# An antibody Fv against a DUF1488 family protein

The binder covered a surface of a DUF1488 family protein from Pseudomonadota made up of the N-terminal segment, neighbouring strands and a helical face. In the starting model, the heavy chain lay mainly over the strands and the light chain mainly along the helix. All structures and binding effects were computed with a model, and none was measured.

Target sequence: MAPWPCDGGLCFTVYVDGVRVTAHATAATLQLHFDAPNPGDAALARAFYAHIERLQVEAVARYRLHPNAERKVHVTGLPMT

Starting Fv: VH: EVQLVESGGGLVQPGGSLRLSCAASGFTLRQDGMSWVRQAPGKGLEWVSVINDEGNTYYADSVKGRFTISRHNSKNTLYLQMNSLRAEDTAVYYCARQNYPQQVWGQGTTVTVSS VL: DIVMTQSPSFLSASVGDRVTITCRASQGVRFGLDAWYQQKPGKAPKLLIYATDMLDSGVPSRFSGSGSGTEFTLTISSLQPEDFATYYCQQDYGGEALTFGQGTKLEIK

Co-folded model of the target and the binder:
């Protein structure tokens, strides 16, 4: 699934136990933790593809911890606690 | 172990119809963007159609109004319904999972439109 | 529809040569990225490069991609016998209009 620009970062889709969930990573998160060199859409998309497994795994794990009616999750690149 | 297998190709007269199938194994078809790509004999690749995970469909101008992409989630199968076939539709038709980085392509099924 | 134009359409080269294939989009695309494919006769296309410069799994490091906006290149740094094939660029922008270039046939001298 290809990401799209949203809310000053990128959004992407994951499926968590059959539920379609929208994940969000800010431009700051992608720059600080996923190697994006700048906040431009192309740089963010390349960072997404370079780290796609890590982003998807975190999105799934975070949603499982706090499911919600909006079916949204925020990816931070930080350890989960 | 992820695999796509096309079927349903054959010889058909101009104006005829044909339905192609693409059976998926090793992944859930519903959760991926899926496409059809064709290649006429001796020619380059031409995308034909795509369906996303939400069921939104898009078509190349050359096939709009004649071809319909769909999927059957319980059969884990992608379809291409081809109506009003023309000689220029003669090609090998591939189905593909368009996700990066690990794309999957079938081996193709041949459609020949000839009078 | 966006037109992807490859150059050259045909290339004859020797083993060990450095080859470059270019691709130009008729207008800008979302993200300004592309993908590259290799196809051998009778086979399905094989993805080489995605997101302009990301190597697909198992693709030899002699393949590389570069570019942005509307101009993209595929480079093979030292041509090997197995690299004789047809190469295609494709728009890489999220499942909308996945137009291919017309192809570049690479033949051995």

Residues are numbered sequentially along each chain, and those labelled heavy or light belong to the binder. Each trial made one swap in the parent, the best design up to that point.

## The light-chain rim and the strand surface

Trial 1 tested light R30Q, replacing a CDR-L1 arginine that had no lasting contact with the target. In a word, the predicted effect was neutral, and the parent was kept. The glutamine rested against target P5, but this contact at the rim apparently added little.

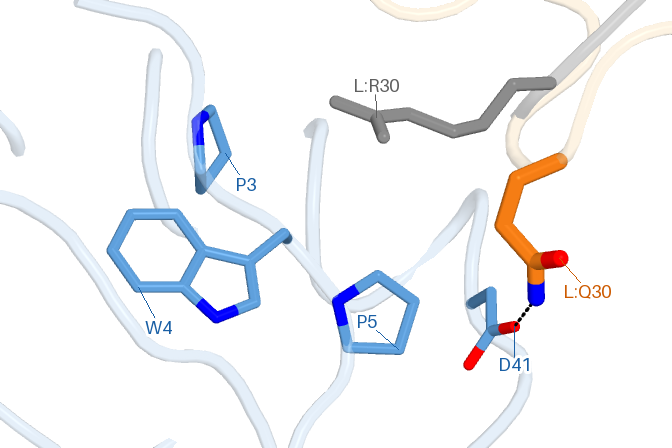
Light R30Q near target P3, W4, P5 and D41, with the old side chain in gray, the new one in orange and target residues in blue. Throughout, dashed lines are the polar contacts of just the one model drawn; a bond that most other predictions lack is treated as absent in the text.

Trial 2 tested heavy D53W in CDR-H2. The aspartate touched target M1, hydrogen-bonded to target Y15 and formed a salt bridge with target R20. Put simply, the variant was predicted to hold the target far less tightly, and it was dropped. The model could not place it reliably. Tryptophan lacks the carboxylate behind those polar bonds and was probably too bulky for the space.

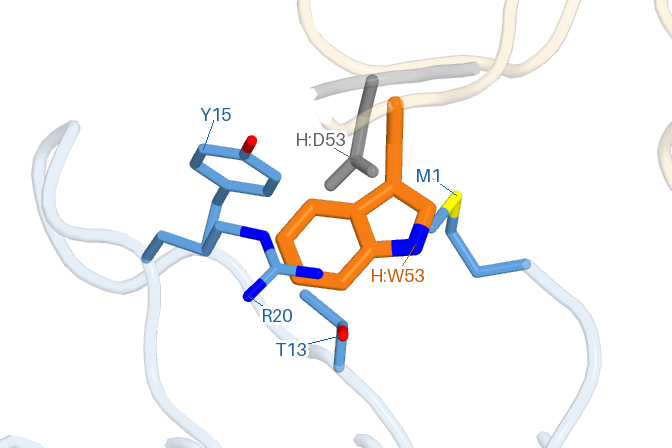
Heavy D53W, laid onto the parent's pose, with target M1, T13, Y15 and R20.

Trial 3 tested light L33F, at a leucine that lay against A45 in the target helix. Compared with the parent, the swap produced about equivalent predicted binding and was not adopted. The phenylalanine met target Y49 instead, which suggested an even exchange of one nonpolar contact for another.

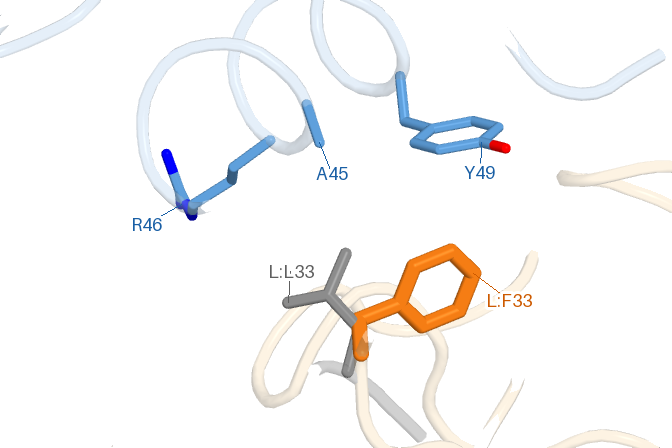
Light L33F beside target A45, R46 and Y49.

Trial 4 tested heavy E54Y. The glutamate lay along target R20 and formed a salt bridge with it. With this swap, the parent remained by far the better predicted binder, and no trustworthy pose emerged for the variant. A tyrosine ring can stack on arginine, but it probably could not make up for the lost charge pairing.

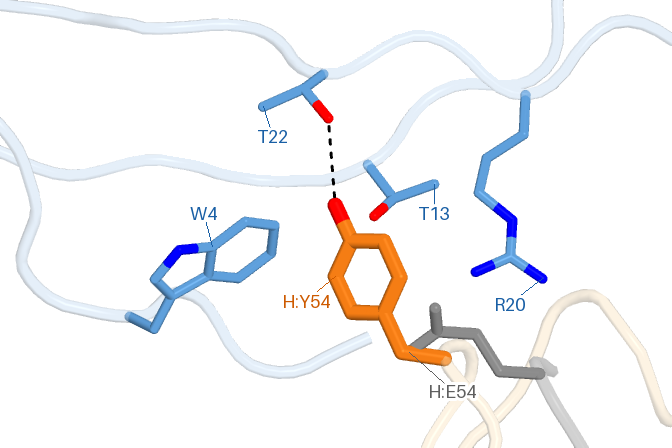
Heavy E54Y with target W4, T13, R20 and T22.

Trial 5 tested heavy Q31E, at a CDR-H1 glutamine that rested on target Y15. The one-word summary of the prediction was better, and the variant became the parent. The glutamate rested on the same tyrosine, so the contacts did not explain the gain. Since the two side chains are nearly alike in shape, the added negative charge may have suited the region around target R20.

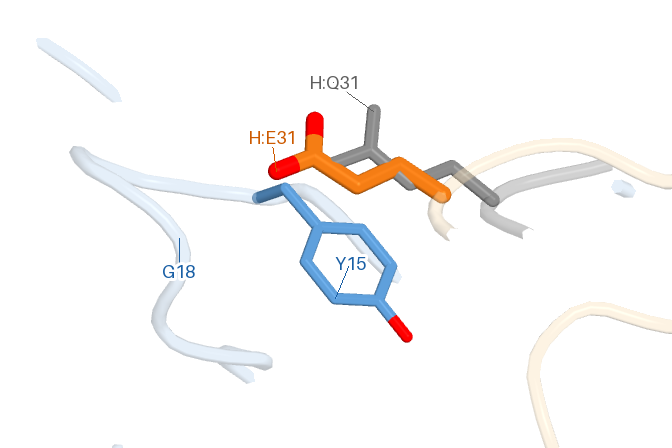
Heavy Q31E next to target Y15 and G18.

Trial 6 tested heavy D53E, at the aspartate bonded to target Y15 and R20. In plain terms, the predicted grip on the target was much weaker, and the swap was discarded. The variant had no dependable pose even though the charge was preserved. Together with the tryptophan result, this suggested that the site needed a short side chain, with even one extra methylene displacing the carboxylate from its partners.

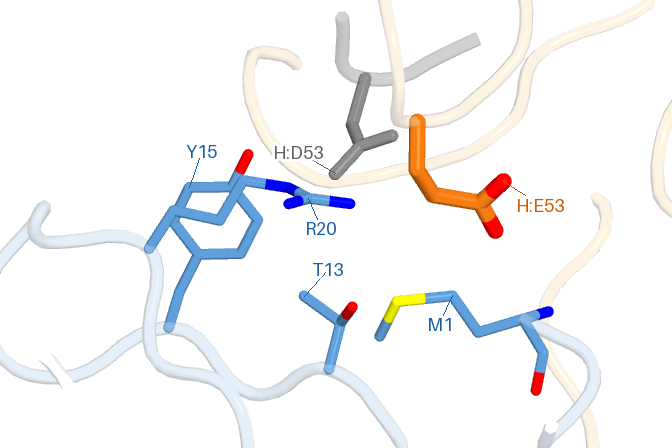
Heavy D53E, superposed on the parent's pose, with target M1, T13, Y15 and R20.

## Aromatic and charged side chains across the interface

Trial 7 tested light F31H. The phenylalanine touched target A45 in the parent, and in the starting model it had also reached target P3, W4, P5, L10 and D41. Relative to the parent, the swap gave looser predicted binding and was set aside. The histidine hydrogen-bonded to the backbone of target P3 and touched target P5 and A45. That bond probably did not repay the loss of a larger, more hydrophobic ring in a mostly nonpolar pocket.

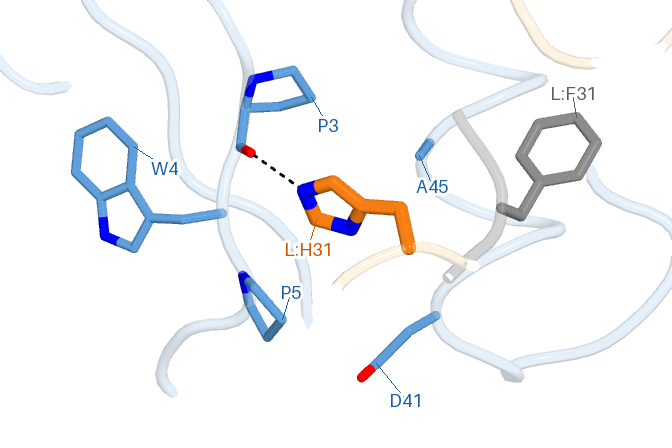
Light F31H, with the parent laid onto the new pose, among target P3, W4, P5, D41 and A45.

Trial 8 tested heavy E31R, at the glutamate lying on target Y15. Once the swap was made, the parent was the stronger predicted binder, so the glutamate stayed. The arginine still touched target Y15, and light L33 gained a contact with target A45. Glutamine, glutamate and arginine had all reached the tyrosine, which made charge the likelier reason that glutamate fared best.

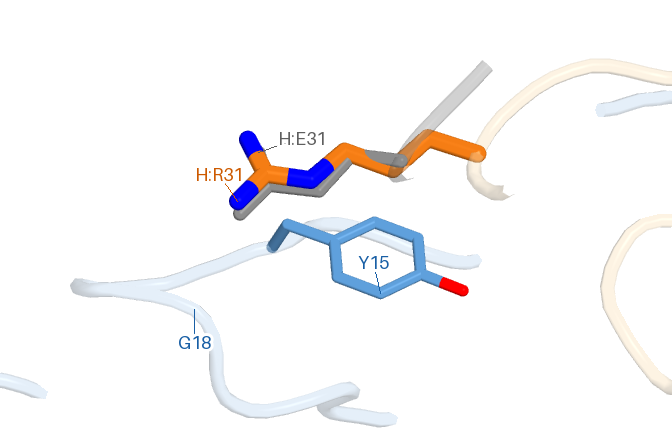
Heavy E31R beside target Y15 and G18.

Trial 9 tested light Y50R, replacing a framework tyrosine that sat against target Y49. Summed up briefly, the prediction was far worse, and the parent was retained. The model found no convincing arrangement for the complex. The swap removed a contact between aromatic rings and put a positive charge near the target's R46-bearing helix, either of which could have been costly.

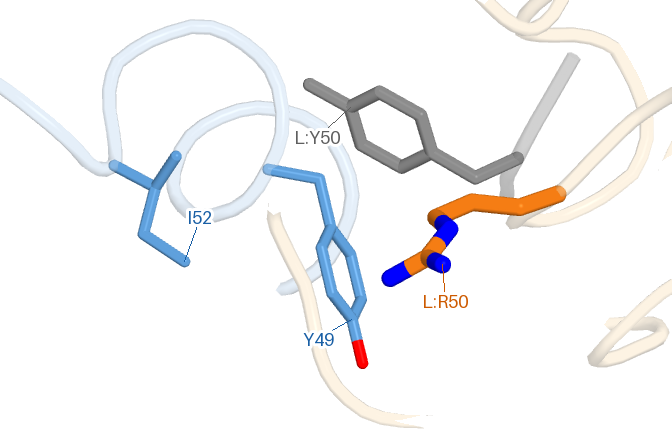
Light Y50R with target Y49 and I52.

Trial 10 tested heavy E54Q, at the glutamate paired with target R20. Simply stated, the variant was expected to bind less tightly, and it was not kept. The glutamine still lay along target R20 but made no salt bridge. Heavy D53 also lost its hydrogen bond to target Y15, while light L33 picked up target A45. Both uncharged replacements had lost ground, pointing to a need for the acid, and glutamine's similar shape may explain its smaller penalty.

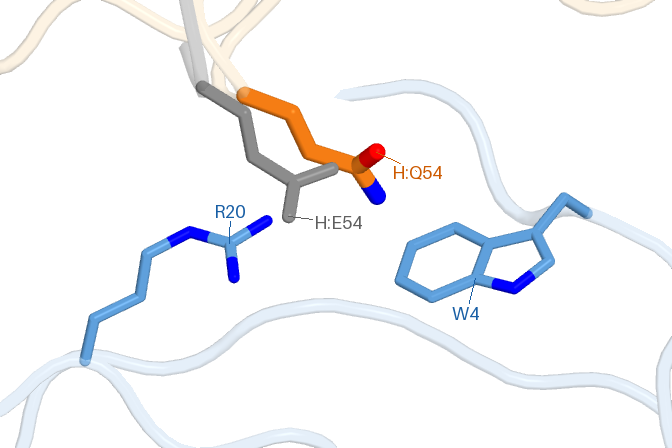
Heavy E54Q, with the parent superposed on the new pose, near target W4 and R20.

## The helical face and the loop edges

Trial 11 tested light M54L in CDR-L2, where the methionine contacted target Y49 and A50. Set against the parent, the swap yielded tighter predicted binding and was carried forward. The leucine kept those contacts and also lay against target R46. Its branched, less flexible side chain probably fitted this stretch of helix more snugly.

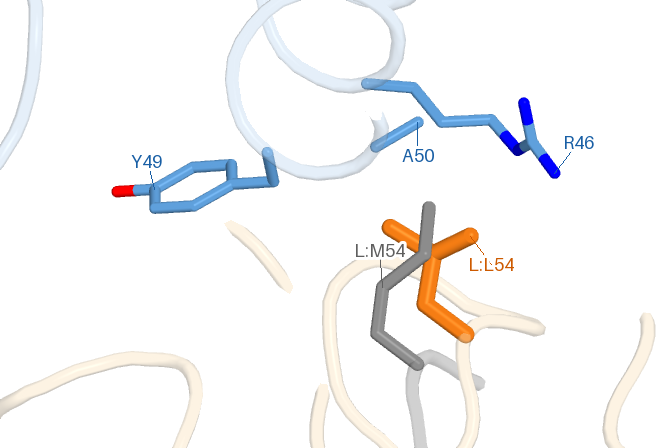
Light M54L against target R46, Y49 and A50.

Trial 12 tested heavy R30V, replacing an arginine that hydrogen-bonded to target Y15. With the swap in place, the parent was roughly matched in predicted binding and remained unchanged. The valine only grazed the tyrosine. The hydrogen bond therefore seemed dispensable, perhaps because heavy E31 and D53 also engaged that residue.

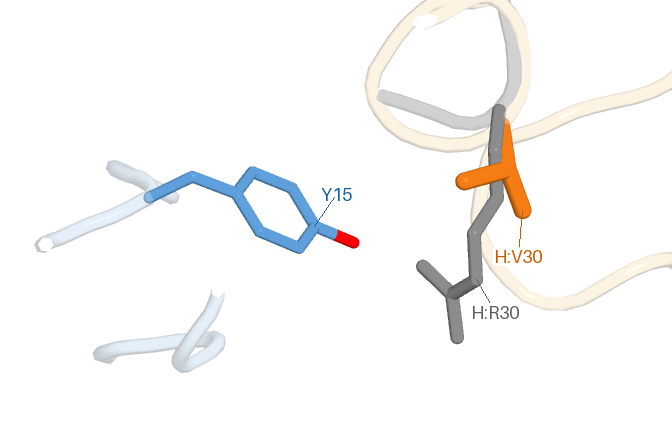
Heavy R30V next to target Y15.

Trial 13 tested light L54V, at the leucine spanning target R46, Y49 and A50. In short, the predicted result was much worse, and the leucine was retained. The valine reached only target A50. The salt bridge from light D53 to target R46 and the hydrogen bond from heavy R30 to target Y15 were lost, while heavy P101 came against target E53. Valine was probably too short to fill the site as leucine or methionine had, allowing the binder to shift.

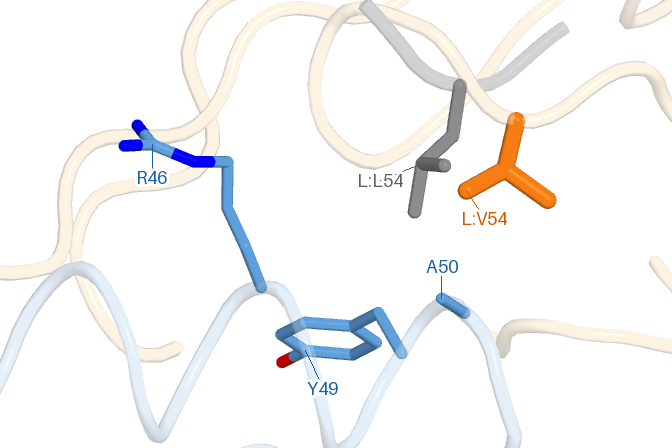
Light L54V with target R46, Y49 and A50.

Trial 14 tested light L33F in the current parent, where the leucine touched target Y49. Put plainly, the variant was predicted to bind about as before, and it was not taken up. The phenylalanine touched the same tyrosine. As in trial 3, the position appeared to accept either hydrophobic side chain.

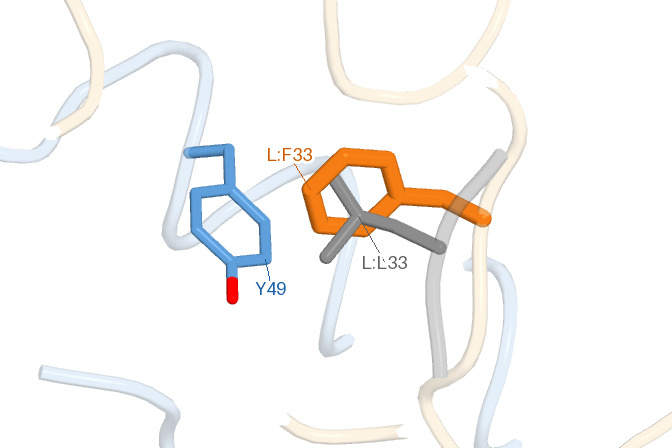
Light L33F beside target Y49.

Trial 15 tested heavy N99I in CDR-H3. The asparagine had hydrogen-bonded to the backbone of target M1 in the starting model but only brushed that residue in the parent. Measured against that parent in the model, the swap gave similar predicted binding, and the asparagine stayed. The isoleucine made no persistent target contact, suggesting that this link to the N-terminus contributed little.

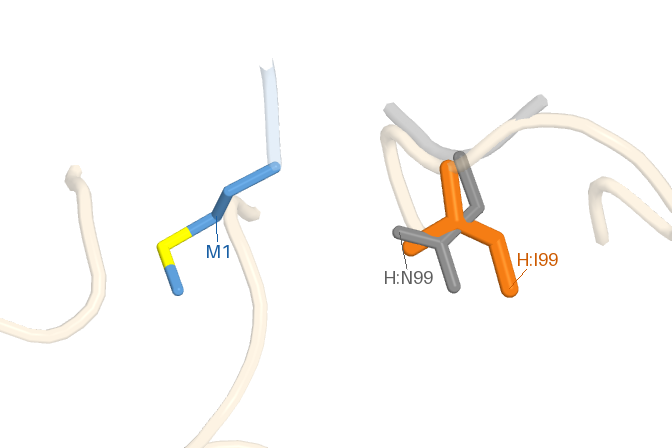
Heavy N99I near target M1.

Trial 16 tested light V29S, at a CDR-L1 valine with no sustained contact with the target. With this swap, the parent was outperformed in predicted binding, and the variant replaced it. The serine made no sustained contact either, but light L33 gained one with target A45. A small, polar residue may have let the loop settle differently. That contact had also appeared in weaker variants, however, so it could not by itself explain the gain.

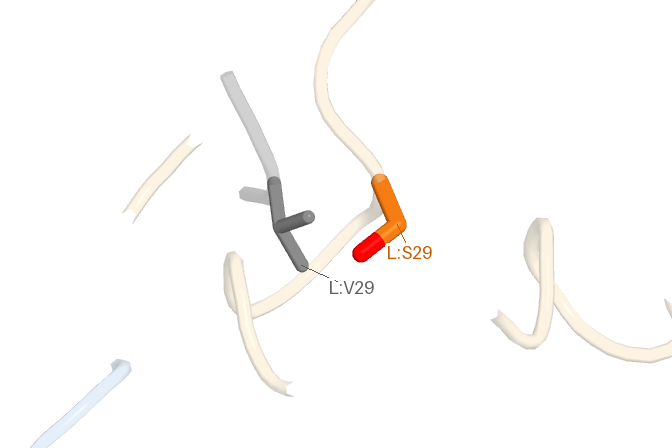
Light V29S, with no target residue close enough to be drawn.

## The resulting interface

The best design carried heavy Q31E, light M54L and light V29S. It was predicted to bind far better than the starting Fv, and its interface was modelled with confidence.

Final Fv: VH: EVQLVESGGGLVQPGGSLRLSCAASGFTLREDGMSWVRQAPGKGLEWVSVINDEGNTYYADSVKGRFTISRHNSKNTLYLQMNSLRAEDTAVYYCARQNYPQQVWGQGTTVTVSS VL: DIVMTQSPSFLSASVGDRVTITCRASQGSRFGLDAWYQQKPGKAPKLLIYATDLLDSGVPSRFSGSGSGTEFTLTISSLQPEDFATYYCQQDYGGEALTFGQGTKLEIK

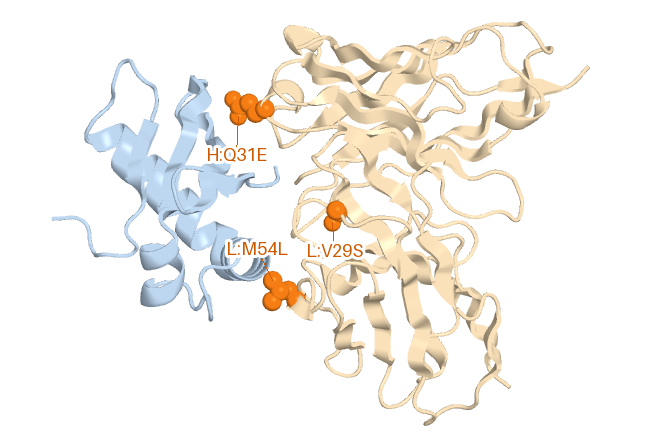
The whole final complex, with the target in pale blue, the binder in pale orange and the side chains that differ from the start as orange spheres.

Over target Y15 and R20, the predictions favored acidic side chains: a short aspartate at heavy 53 and glutamates at heavy 31 and 54. Along the helix, they favored tyrosine at light 50 against target Y49, and leucine at light 54 across target R46, Y49 and A50. Heavy Y100 and the salt bridge from light D53 to target R46 also featured in this region, though neither was varied. The nonpolar pocket around target P3, W4, P5 and A45 preferred phenylalanine at light 31, with serine nearby at light 29.

Heavy 30 and 99 and light 30 and 33 tolerated the swaps tried. The predictions argued against enlarging heavy 53, removing the charge at heavy 54, placing arginine at heavy 31 or light 50, making light 31 more polar, or shortening light 54.